# Swapping side chains on a minibinder for a Telluribacter DUF3471 protein

The target is a DUF3471 domain-containing protein from Telluribacter, possibly just one domain of it.

Target sequence: MKTSTLILSLLVSCSAPALVTAGTLPATTITATQSVADLQDYVGTYKIADLPFDKIVVTTQNGKLHYVAGEYEGDFTEVSGKADTYSANNGEATVTFVRNTEGKVAKLRLQIPDGIFEATKDVAATASLSDYVGKYKMEGLDFELLTLTLKDGQIHFHSDTVQGVFTPVAGKADTFDAEGQAMVKFERNDQGKVSKIVVDTQGKTFYGTPIAQ

Starting minibinder: MALDPEEIARMSRPEFRRALFRMMKEYARLVEPYRPSMTPEEREAYRANYRQIYRDGRELYRLLKEERQQ

This is the structural model for those sequences.
Amino acid sequence: MKTSTLILSLLVSCSAPALVTAGTLPATTITATQSVADLQDYVGTYKIADLPFDKIVVTTQNGKLHYVAGEYEGDFTEVSGKADTYSANNGEATVTFVRNTEGKVAKLRLQIPDGIFEATKDVAATASLSDYVGKYKMEGLDFELLTLTLKDGQIHFHSDTVQGVFTPVAGKADTFDAEGQAMVKFERNDQGKVSKIVVDTQGKTFYGTPIAQ
Amino acid sequence: MALDPEEIARMSRPEFRRALFRMMKEYARLVEPYRPSMTPEEREAYRANYRQIYRDGRELYRLLKEERQQ
């Protein structure tokens, strides 16, 4: 009868000043806070099979990379010393973004306890923030013109009376929170172009349409 | 969906993983009509249950395989 032993390895790093040798690399690992623009490389919808969800939606949120995969949601954490590699779900998942020969992210590799899975970036389903940029004629609000711009990887809105940023709502395509004051949704026509903005605020719904640029 | 322990014990790990993931999909599908009316607390409880199905399923499979091989 063989006894199975579960070995839990816990590595505790300890700094030791006596370890200075000629072959020692710098011990400092720089955890870079990437700008939102740098993180934009990973943003998109990734199609995946053989999991309890069929896509992973990656966005930026509060200067961090954010995921939604079915009912799993959270911020990615960088993995020190590994490019394009992030931790998710309290360390239960590791995500490595895979770039094509042009240097653009085209896939991600998901490692969980049950195995390794690959998701392919769905270019047709991936929303570009530039899709929302422009001017909108609003109905029923105390301003008639809403202007959306893209700055530092964020949608900025402004009008005669209000201004702020749109924050993506995790798990909901074309959907944003406006400074905690409104929920904003975009509708698209058959060609995939934004055709309507819908603003839900204070229990009321208001509409706007793009103005030709 | 309920799987009988004897069926689970006979499954390979990939077979069980697929069955577990199907149960998680079905749970999400059954809850979907009610999601718009959930409070934030109800949504978090639902998400916690969803995540727990995965963890409980993996532990059950591990235990049943160890029991079968004694």

Every structure and binding change here was computed by a model judging predicted interfaces, and none was measured.

## Phenylalanine 21 to leucine, arginine 35 to lysine, tyrosine 50 to asparagine, arginine 58 to threonine

On the binder's second helix, Phe21 rested on target Leu51 and Pro52, while Arg35 grazed target Glu71. On the third, Tyr50 lay against target Glu71 and Tyr72, and Arg58 touched target Pro113 and formed a salt bridge with Asp114.

Predicted binding was greatly reduced, and the model could not place the binder reliably. Losing two rings and a charge pair together may have been too much. The starting design remained the running best.

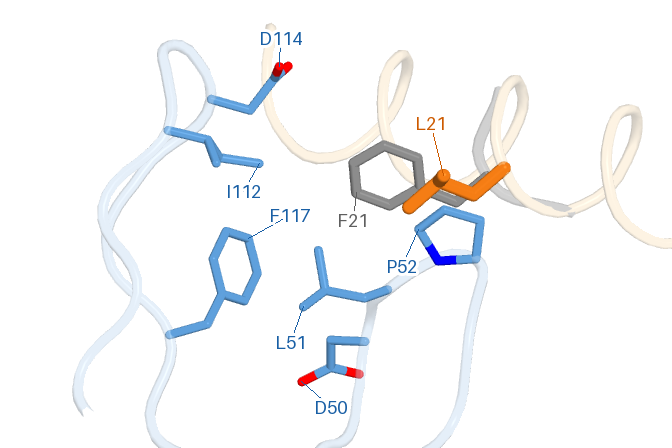
Phenylalanine 21 to leucine near target Leu51 and Pro52, with the old side chain gray, the new one orange and target residues blue. Dashes in these pictures mark polar contacts in a single prediction; the text goes by what most predictions agree on, which may be fewer bonds.

## Arginine 17 to leucine

Arg17, on the binder's second helix, touched target Asp114 and Phe117 and hydrogen-bonded to the Asp114 backbone.

Predicted binding was essentially unchanged, and the swap was not kept. Leucine touched only Asp114, which binder Arg58 now also leaned on. The hydrogen bond was apparently dispensable.

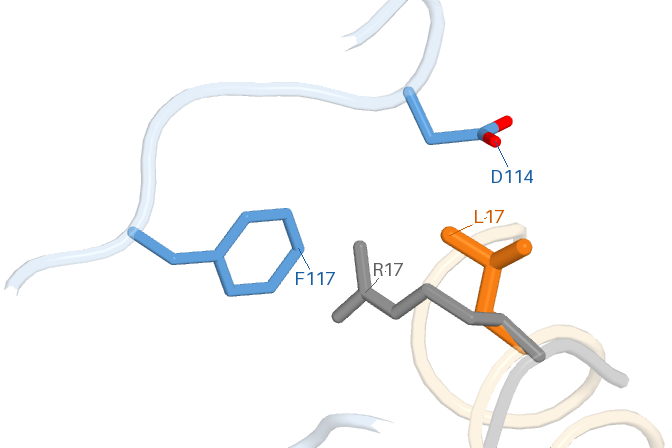
Arginine 17 to leucine beside target Asp114 and Phe117.

## Arginine 13 to asparagine, arginine 17 to leucine, tyrosines 50 and 54 to phenylalanine

Binder Arg13 had no stable contact, and Arg17 met target Asp114 and Phe117. Binder Tyr50 lay on target Glu71 and Tyr72, while Tyr54 hydrogen-bonded to target Asp114.

The modelled interface improved, making this variant the running best. In a shifted pose, Asn13 bonded to the target's Asp114 backbone, perhaps replacing the bond that Leu17 could not make. Phe50 also reached target Pro52, a good partner for a nonpolar ring, while Phe54 only brushed the target. No single swap can take the credit.

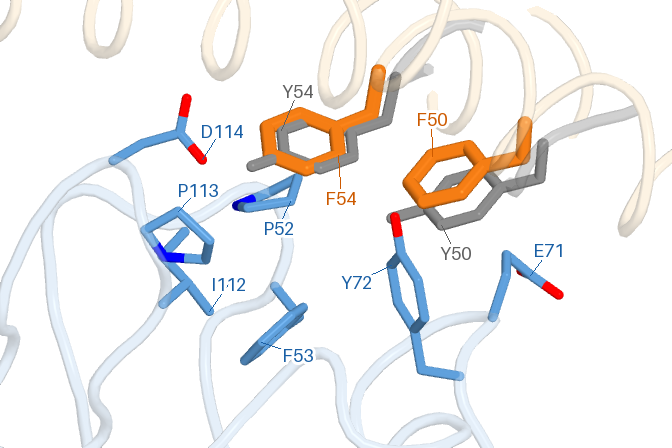
Tyrosines 50 and 54 to phenylalanine near target Pro52, Glu71, Tyr72 and Asp114.

## Arginine 47 to isoleucine, phenylalanine 50 to isoleucine

On the binder's third helix, Arg47 touched target Glu71 and paired with Glu73. Binder Phe50 spanned target Pro52, Glu71 and Tyr72.

The variant brought a large predicted loss and no trustworthy pose. Isoleucine offers neither a positive charge nor a flat ring, and either absence could have mattered.

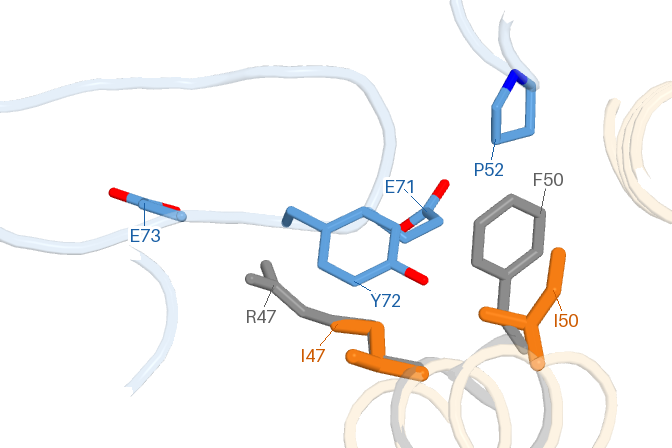
Arginine 47 and phenylalanine 50 to isoleucine near target Pro52, Glu71, Tyr72 and Glu73.

## Arginine 43 to histidine, arginine 47 to phenylalanine

Binder Arg43 had no lasting contact, whereas Arg47 met the target's Glu71 and Glu73.

Predicted affinity was lower. The pose moved, His43 stayed clear of the target, and Phe47 lay on Glu71 without the salt bridge to Glu73. This acidic patch probably prefers a positive partner.

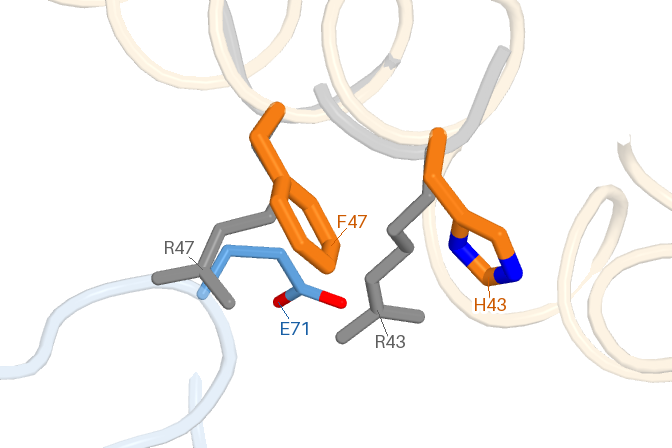
Arginine 43 to histidine and arginine 47 to phenylalanine, with target Glu71.

## Phenylalanine 21 to leucine, lysine 25 to phenylalanine, tyrosine 46 to glutamine, arginine 58 to tyrosine

Binder Phe21 covered target Leu51, Pro52 and Phe117, and Tyr46 hydrogen-bonded to target Glu71. Binder Lys25 and Arg58 formed salt bridges with target Asp54 and Asp114, respectively.

The modelled interface deteriorated sharply, leaving the binder's position uncertain. Removing both charge pairs is a plausible cause, though the swaps cannot be separated.

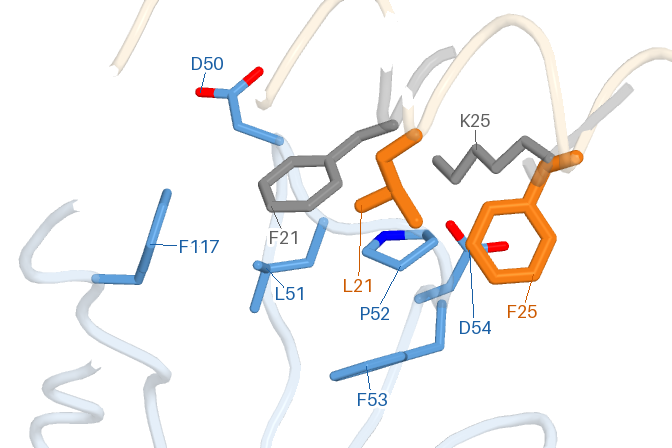
Phenylalanine 21 to leucine and lysine 25 to phenylalanine near target Leu51, Pro52 and Asp54.

## Asparagine 13 to arginine, leucine 17 to phenylalanine, phenylalanine 21 to leucine, arginine 35 to lysine

Binder Asn13 and Leu17 met target Asp114, Phe21 covered target Leu51, Pro52 and Phe117, and Arg35 paired with target Glu71.

Predicted binding was reduced. In the altered pose, Arg13 traded a backbone bond for a salt bridge to Asp114, and Leu21 no longer reached Phe117. Phe17 and Lys35 kept their predecessors' partners. The contacts point to no clear culprit.

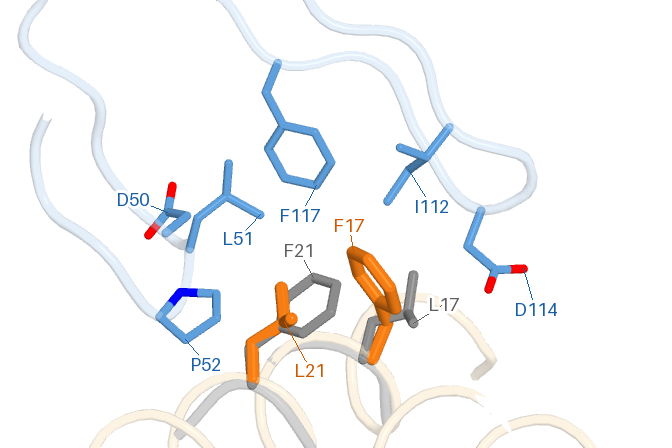
Leucine 17 to phenylalanine and phenylalanine 21 to leucine near target Leu51, Pro52, Asp114 and Phe117.

## Lysine 25 to methionine, arginine 51 to isoleucine

Binder Lys25 lay on target Pro52 and paired with Asp54, while binder Arg51 rested on target Tyr72.

Predicted affinity was much lower. Both replacements kept the packing, but the pose shifted, and the salt bridges from binder positions 25 and 47 to target Asp54 and Glu73 disappeared. A new one between binder Arg55 and target Glu92 did not compensate. Nonpolar contact alone seemed insufficient here.

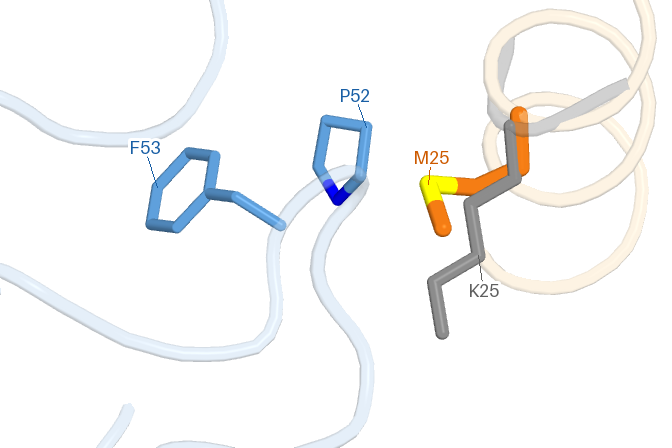
Lysine 25 to methionine beside target Pro52 and Phe53.

## Leucine 17 to arginine, leucine 20 to phenylalanine, phenylalanine 54 to tyrosine, glutamate 67 to leucine

Binder Leu17 touched target Asp114, and Phe54 skimmed target Tyr72, Ile112 and Asp114. Binder Leu20 and Glu67 had no regular partners.

A large predicted loss followed, with no dependable pose. Two swaps merely restored starting residues, so the other two may have disturbed the binder's own helices, but the contacts cannot settle this.

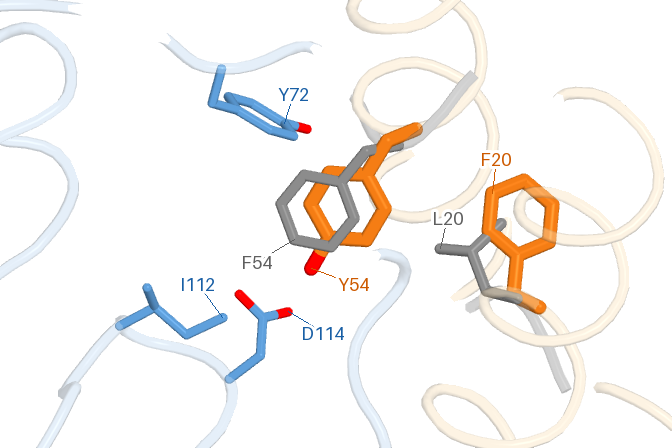
Leucine 20 to phenylalanine and phenylalanine 54 to tyrosine, with target Tyr72, Ile112 and Asp114.

## Asparagine 13 to serine, arginine 35 to methionine, arginine 43 to glutamate, arginine 47 to phenylalanine

Binder Asn13 bonded to the target's Asp114 backbone. Binder Arg35 and Arg47 paired with target Glu71 and Glu73, while Arg43 had no fixed partner.

Predicted binding was heavily reduced, and the model found no convincing placement. Removing three positive charges and adding a negative one probably suited this acidic surface poorly.

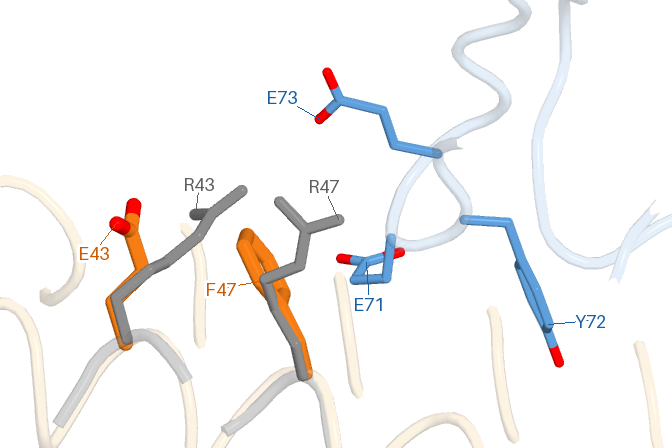
Arginine 43 to glutamate and arginine 47 to phenylalanine, with target Glu71, Tyr72 and Glu73.

## Phenylalanine 54 to asparagine

Phe54, on the binder's third helix, only lightly touched target Tyr72, Ile112 and Asp114.

The modelled interface deteriorated severely, and no reliable pose emerged. Such faint contacts hardly explain it. The ring may have shielded the interface from water or supported the helix, which a small polar side chain would do less well.

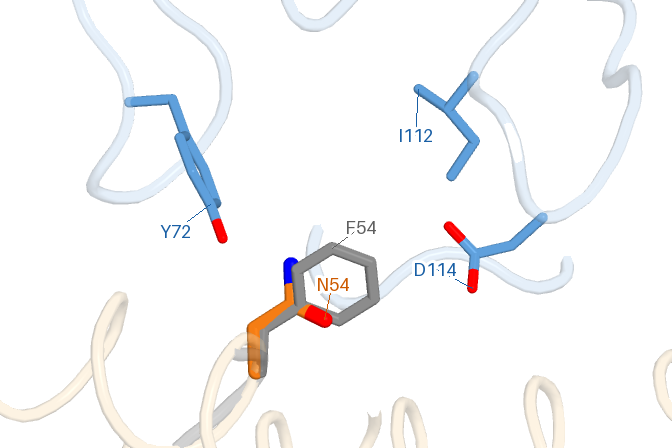
Phenylalanine 54 to asparagine near target Tyr72, Ile112 and Asp114.

## Phenylalanine 21 to serine

Binder Phe21 pressed against the target's Leu51, Pro52 and Phe117.

This swap produced a large predicted gain and became the running best. Ser21 still touched Leu51 and Pro52 and added a hydrogen bond to the target's Asp50 backbone. As the pose shifted, binder Arg18 reached Asp50 and Phe54 reached Pro52, though Phe50 left target Tyr72. Serine probably let the helix settle against this loop and bond to its backbone, which neither phenylalanine nor leucine could do with their side chains.

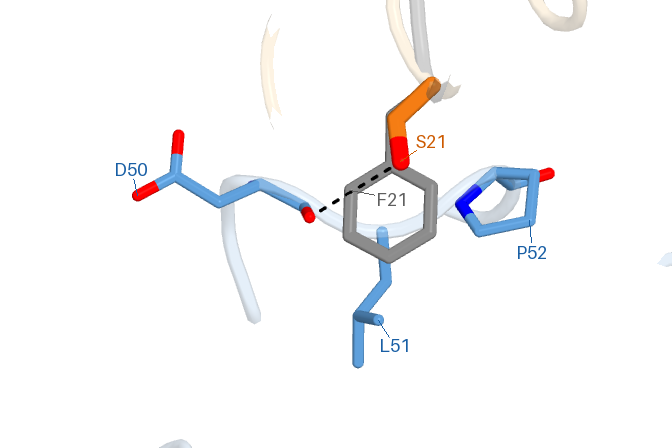
Phenylalanine 21 to serine beside target Asp50, Leu51 and Pro52.

## Asparagine 13 to lysine, lysine 25 to tyrosine

Binder Asn13 bonded to the target's Asp114 backbone. Binder Lys25 lay along target Pro52 and Phe53, bonded to the Leu51 backbone and paired with Asp54.

Predicted affinity was far lower. In the new pose, Lys13 scarcely reached Asp114. Tyr25 packed along the loop and bonded to the backbone of Phe53 and Asp54, but lacked the salt bridge. Those bonds apparently could not replace what the two swaps removed.

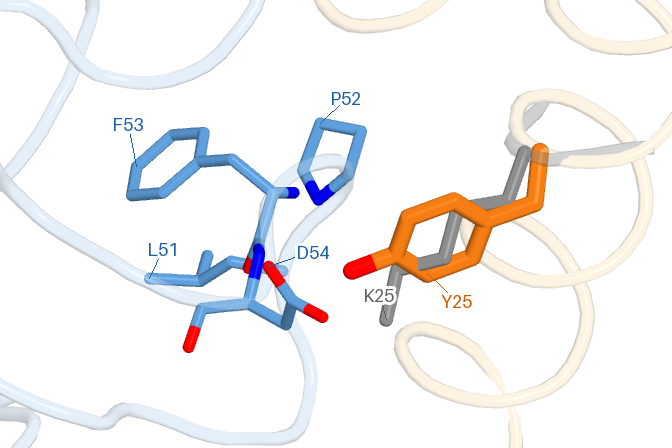
Lysine 25 to tyrosine along target Leu51, Pro52, Phe53 and Asp54.

## Alanine 2 to valine, leucine 20 to histidine, phenylalanine 50 to tyrosine, phenylalanine 54 to leucine

Binder Ala2 and Leu20 had no consistent contacts. Binder Phe50 and Phe54 both lay on target Pro52, and Phe50 also met Glu71.

The predicted loss was large, and the binder could not be positioned with confidence. Altering both rings around Pro52 may have spoiled the fit, or His20 may have unsettled the binder's fold.

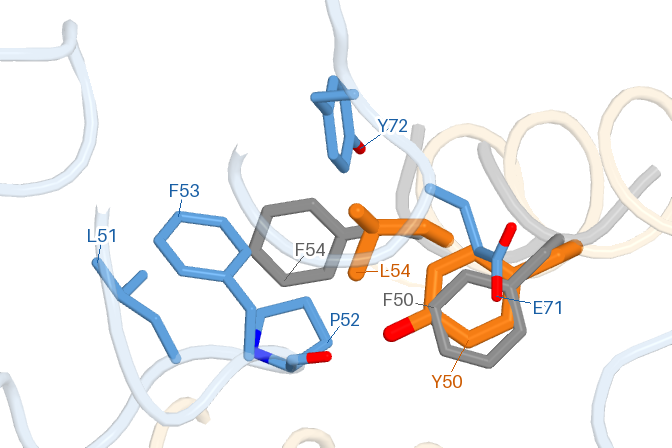
Phenylalanine 50 to tyrosine and phenylalanine 54 to leucine near target Pro52 and Glu71.

## Proline 14 to arginine, isoleucine 53 to methionine

Pro14, early in the binder's second helix, had no stable contact. Binder Ile53 touched target Leu11, away from the main site.

Predicted binding was improved, and this variant became the running best. Arg14 formed a salt bridge with target Asp50, lay on Phe117 and bonded to the Ile116 backbone, while Met53 made no lasting contact. With the pose adjusted, binder Arg18 also paired with Asp50. Arginine's reach and charge are the likelier explanation, though the swaps were not tried separately.

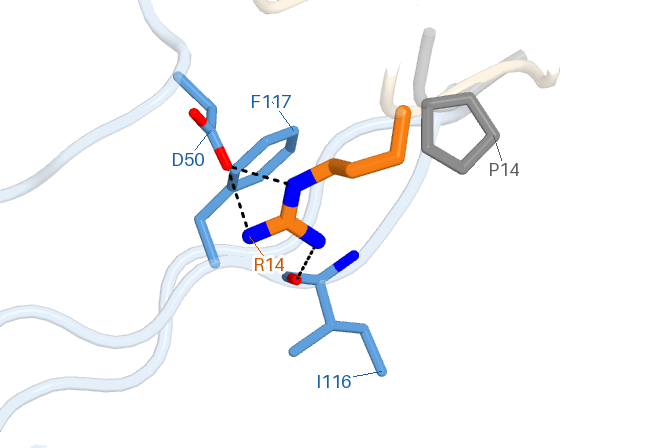
Proline 14 to arginine among target Asp50, Ile116 and Phe117.

## Arginine 14 to asparagine, arginines 18 and 35 to histidine, arginine 51 to leucine

Binder Arg14 and Arg18 paired with target Asp50, and Arg35 with target Glu71. Binder Arg51 bonded to the Glu71 backbone and rested on target Tyr72.

The modelled interface deteriorated drastically, with no credible pose. These shorter, mostly neutral replacements probably could not maintain the salt bridges.

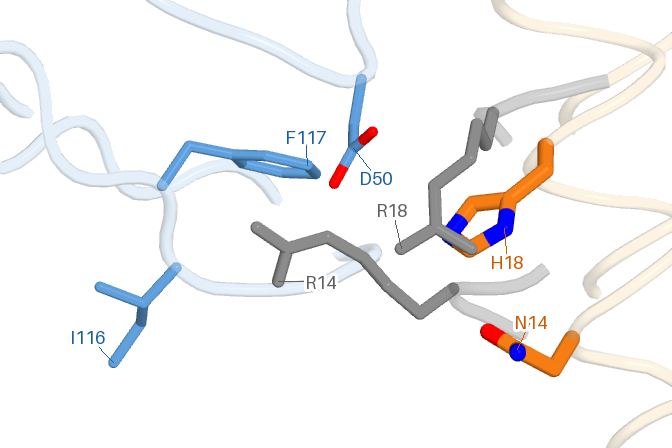
Arginine 14 to asparagine and arginine 18 to histidine near target Asp50, Ile116 and Phe117.

## Arginine 51 to phenylalanine, phenylalanine 54 to tyrosine

Binder Arg51 met target Tyr72 and the Glu71 backbone, while binder Phe54 covered target Leu51 and Pro52.

The result was a predicted loss. The pose shifted, and Phe51 touched Glu71 and Tyr72 without the backbone bond. Tyr54 bonded to target Asp114 but left Leu51. Binder Tyr46 and Arg47 gained hydrogen bonds to Glu71, yet Arg47 lost its salt bridge to target Glu73, perhaps a poor exchange.

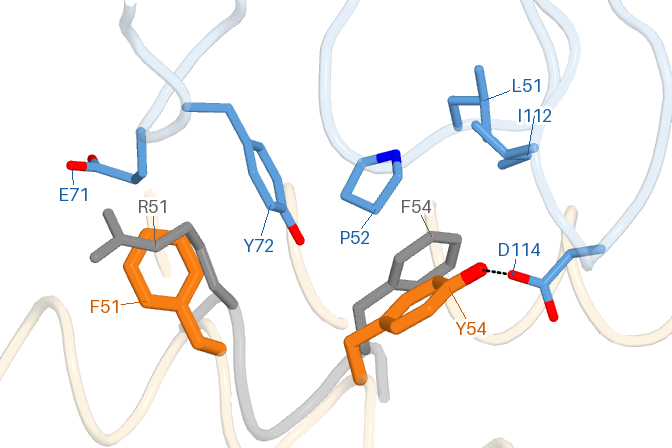
Arginine 51 to phenylalanine and phenylalanine 54 to tyrosine near target Pro52, Glu71, Tyr72 and Asp114.

## Arginine 35 to lysine, glutamate 44 to arginine

Binder Arg35 paired with target Glu71, and binder Glu44 had no regular contact.

Predicted binding was about the same, so the running best stood. Despite a shift in pose, Lys35 preserved the salt bridge, and Arg44 found no steady partner. Either positive side chain seemed adequate at position 35.

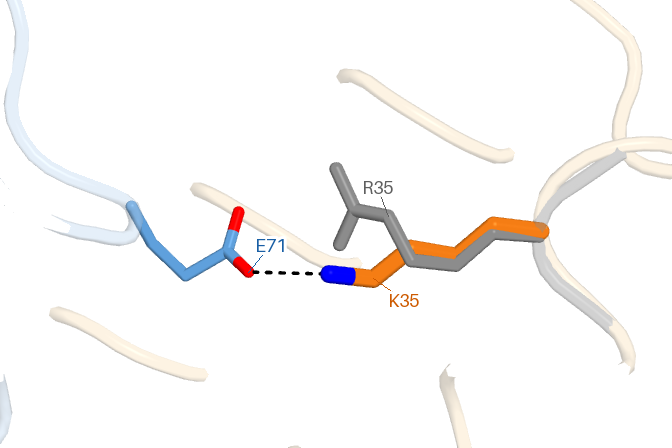
Arginine 35 to lysine beside target Glu71.

## The final design and what the target favors

The best design overall was the variant that introduced Arg14 and Met53, carrying forward Asn13, Leu17, Ser21, Phe50 and Phe54. Its interface was modelled confidently, and its predicted binding was greatly improved over the start.

Final minibinder: MALDPEEIARMSNREFLRALSRMMKEYARLVEPYRPSMTPEEREAYRANFRQMFRDGRELYRLLKEERQQ

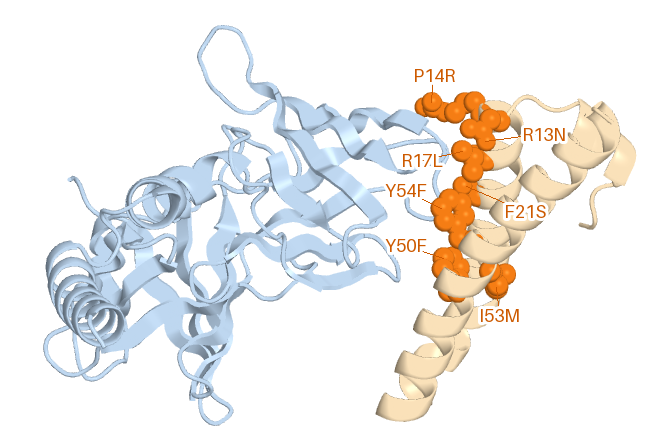
The final complex, with the target pale blue, the binder pale orange and side chains that differ from the start as orange spheres.

The predictions favored long, positive side chains facing the target's acids. Binder Arg14 and Arg18 met Asp50, Lys25 met Asp54, Arg47 met Glu71 and Glu73, and Arg58 met Asp114. Either arginine or lysine at 35 could pair with Glu71.

Against the target's loop from Asp50 to Pro52, they favored a small hydrogen-bonding residue at binder position 21, the clearest gain from a single swap. Phenylalanines at binder positions 50 and 54 supplied nonpolar cover for Pro52, while binder Asn13 and Arg51 bonded to the target backbone at Asp114 and Glu71.

The predictions argued against a bulky side chain at 21, a small polar one at 54, and neutral replacements for the salt-bridging residues, although that last lesson rests on variants with several swaps at once.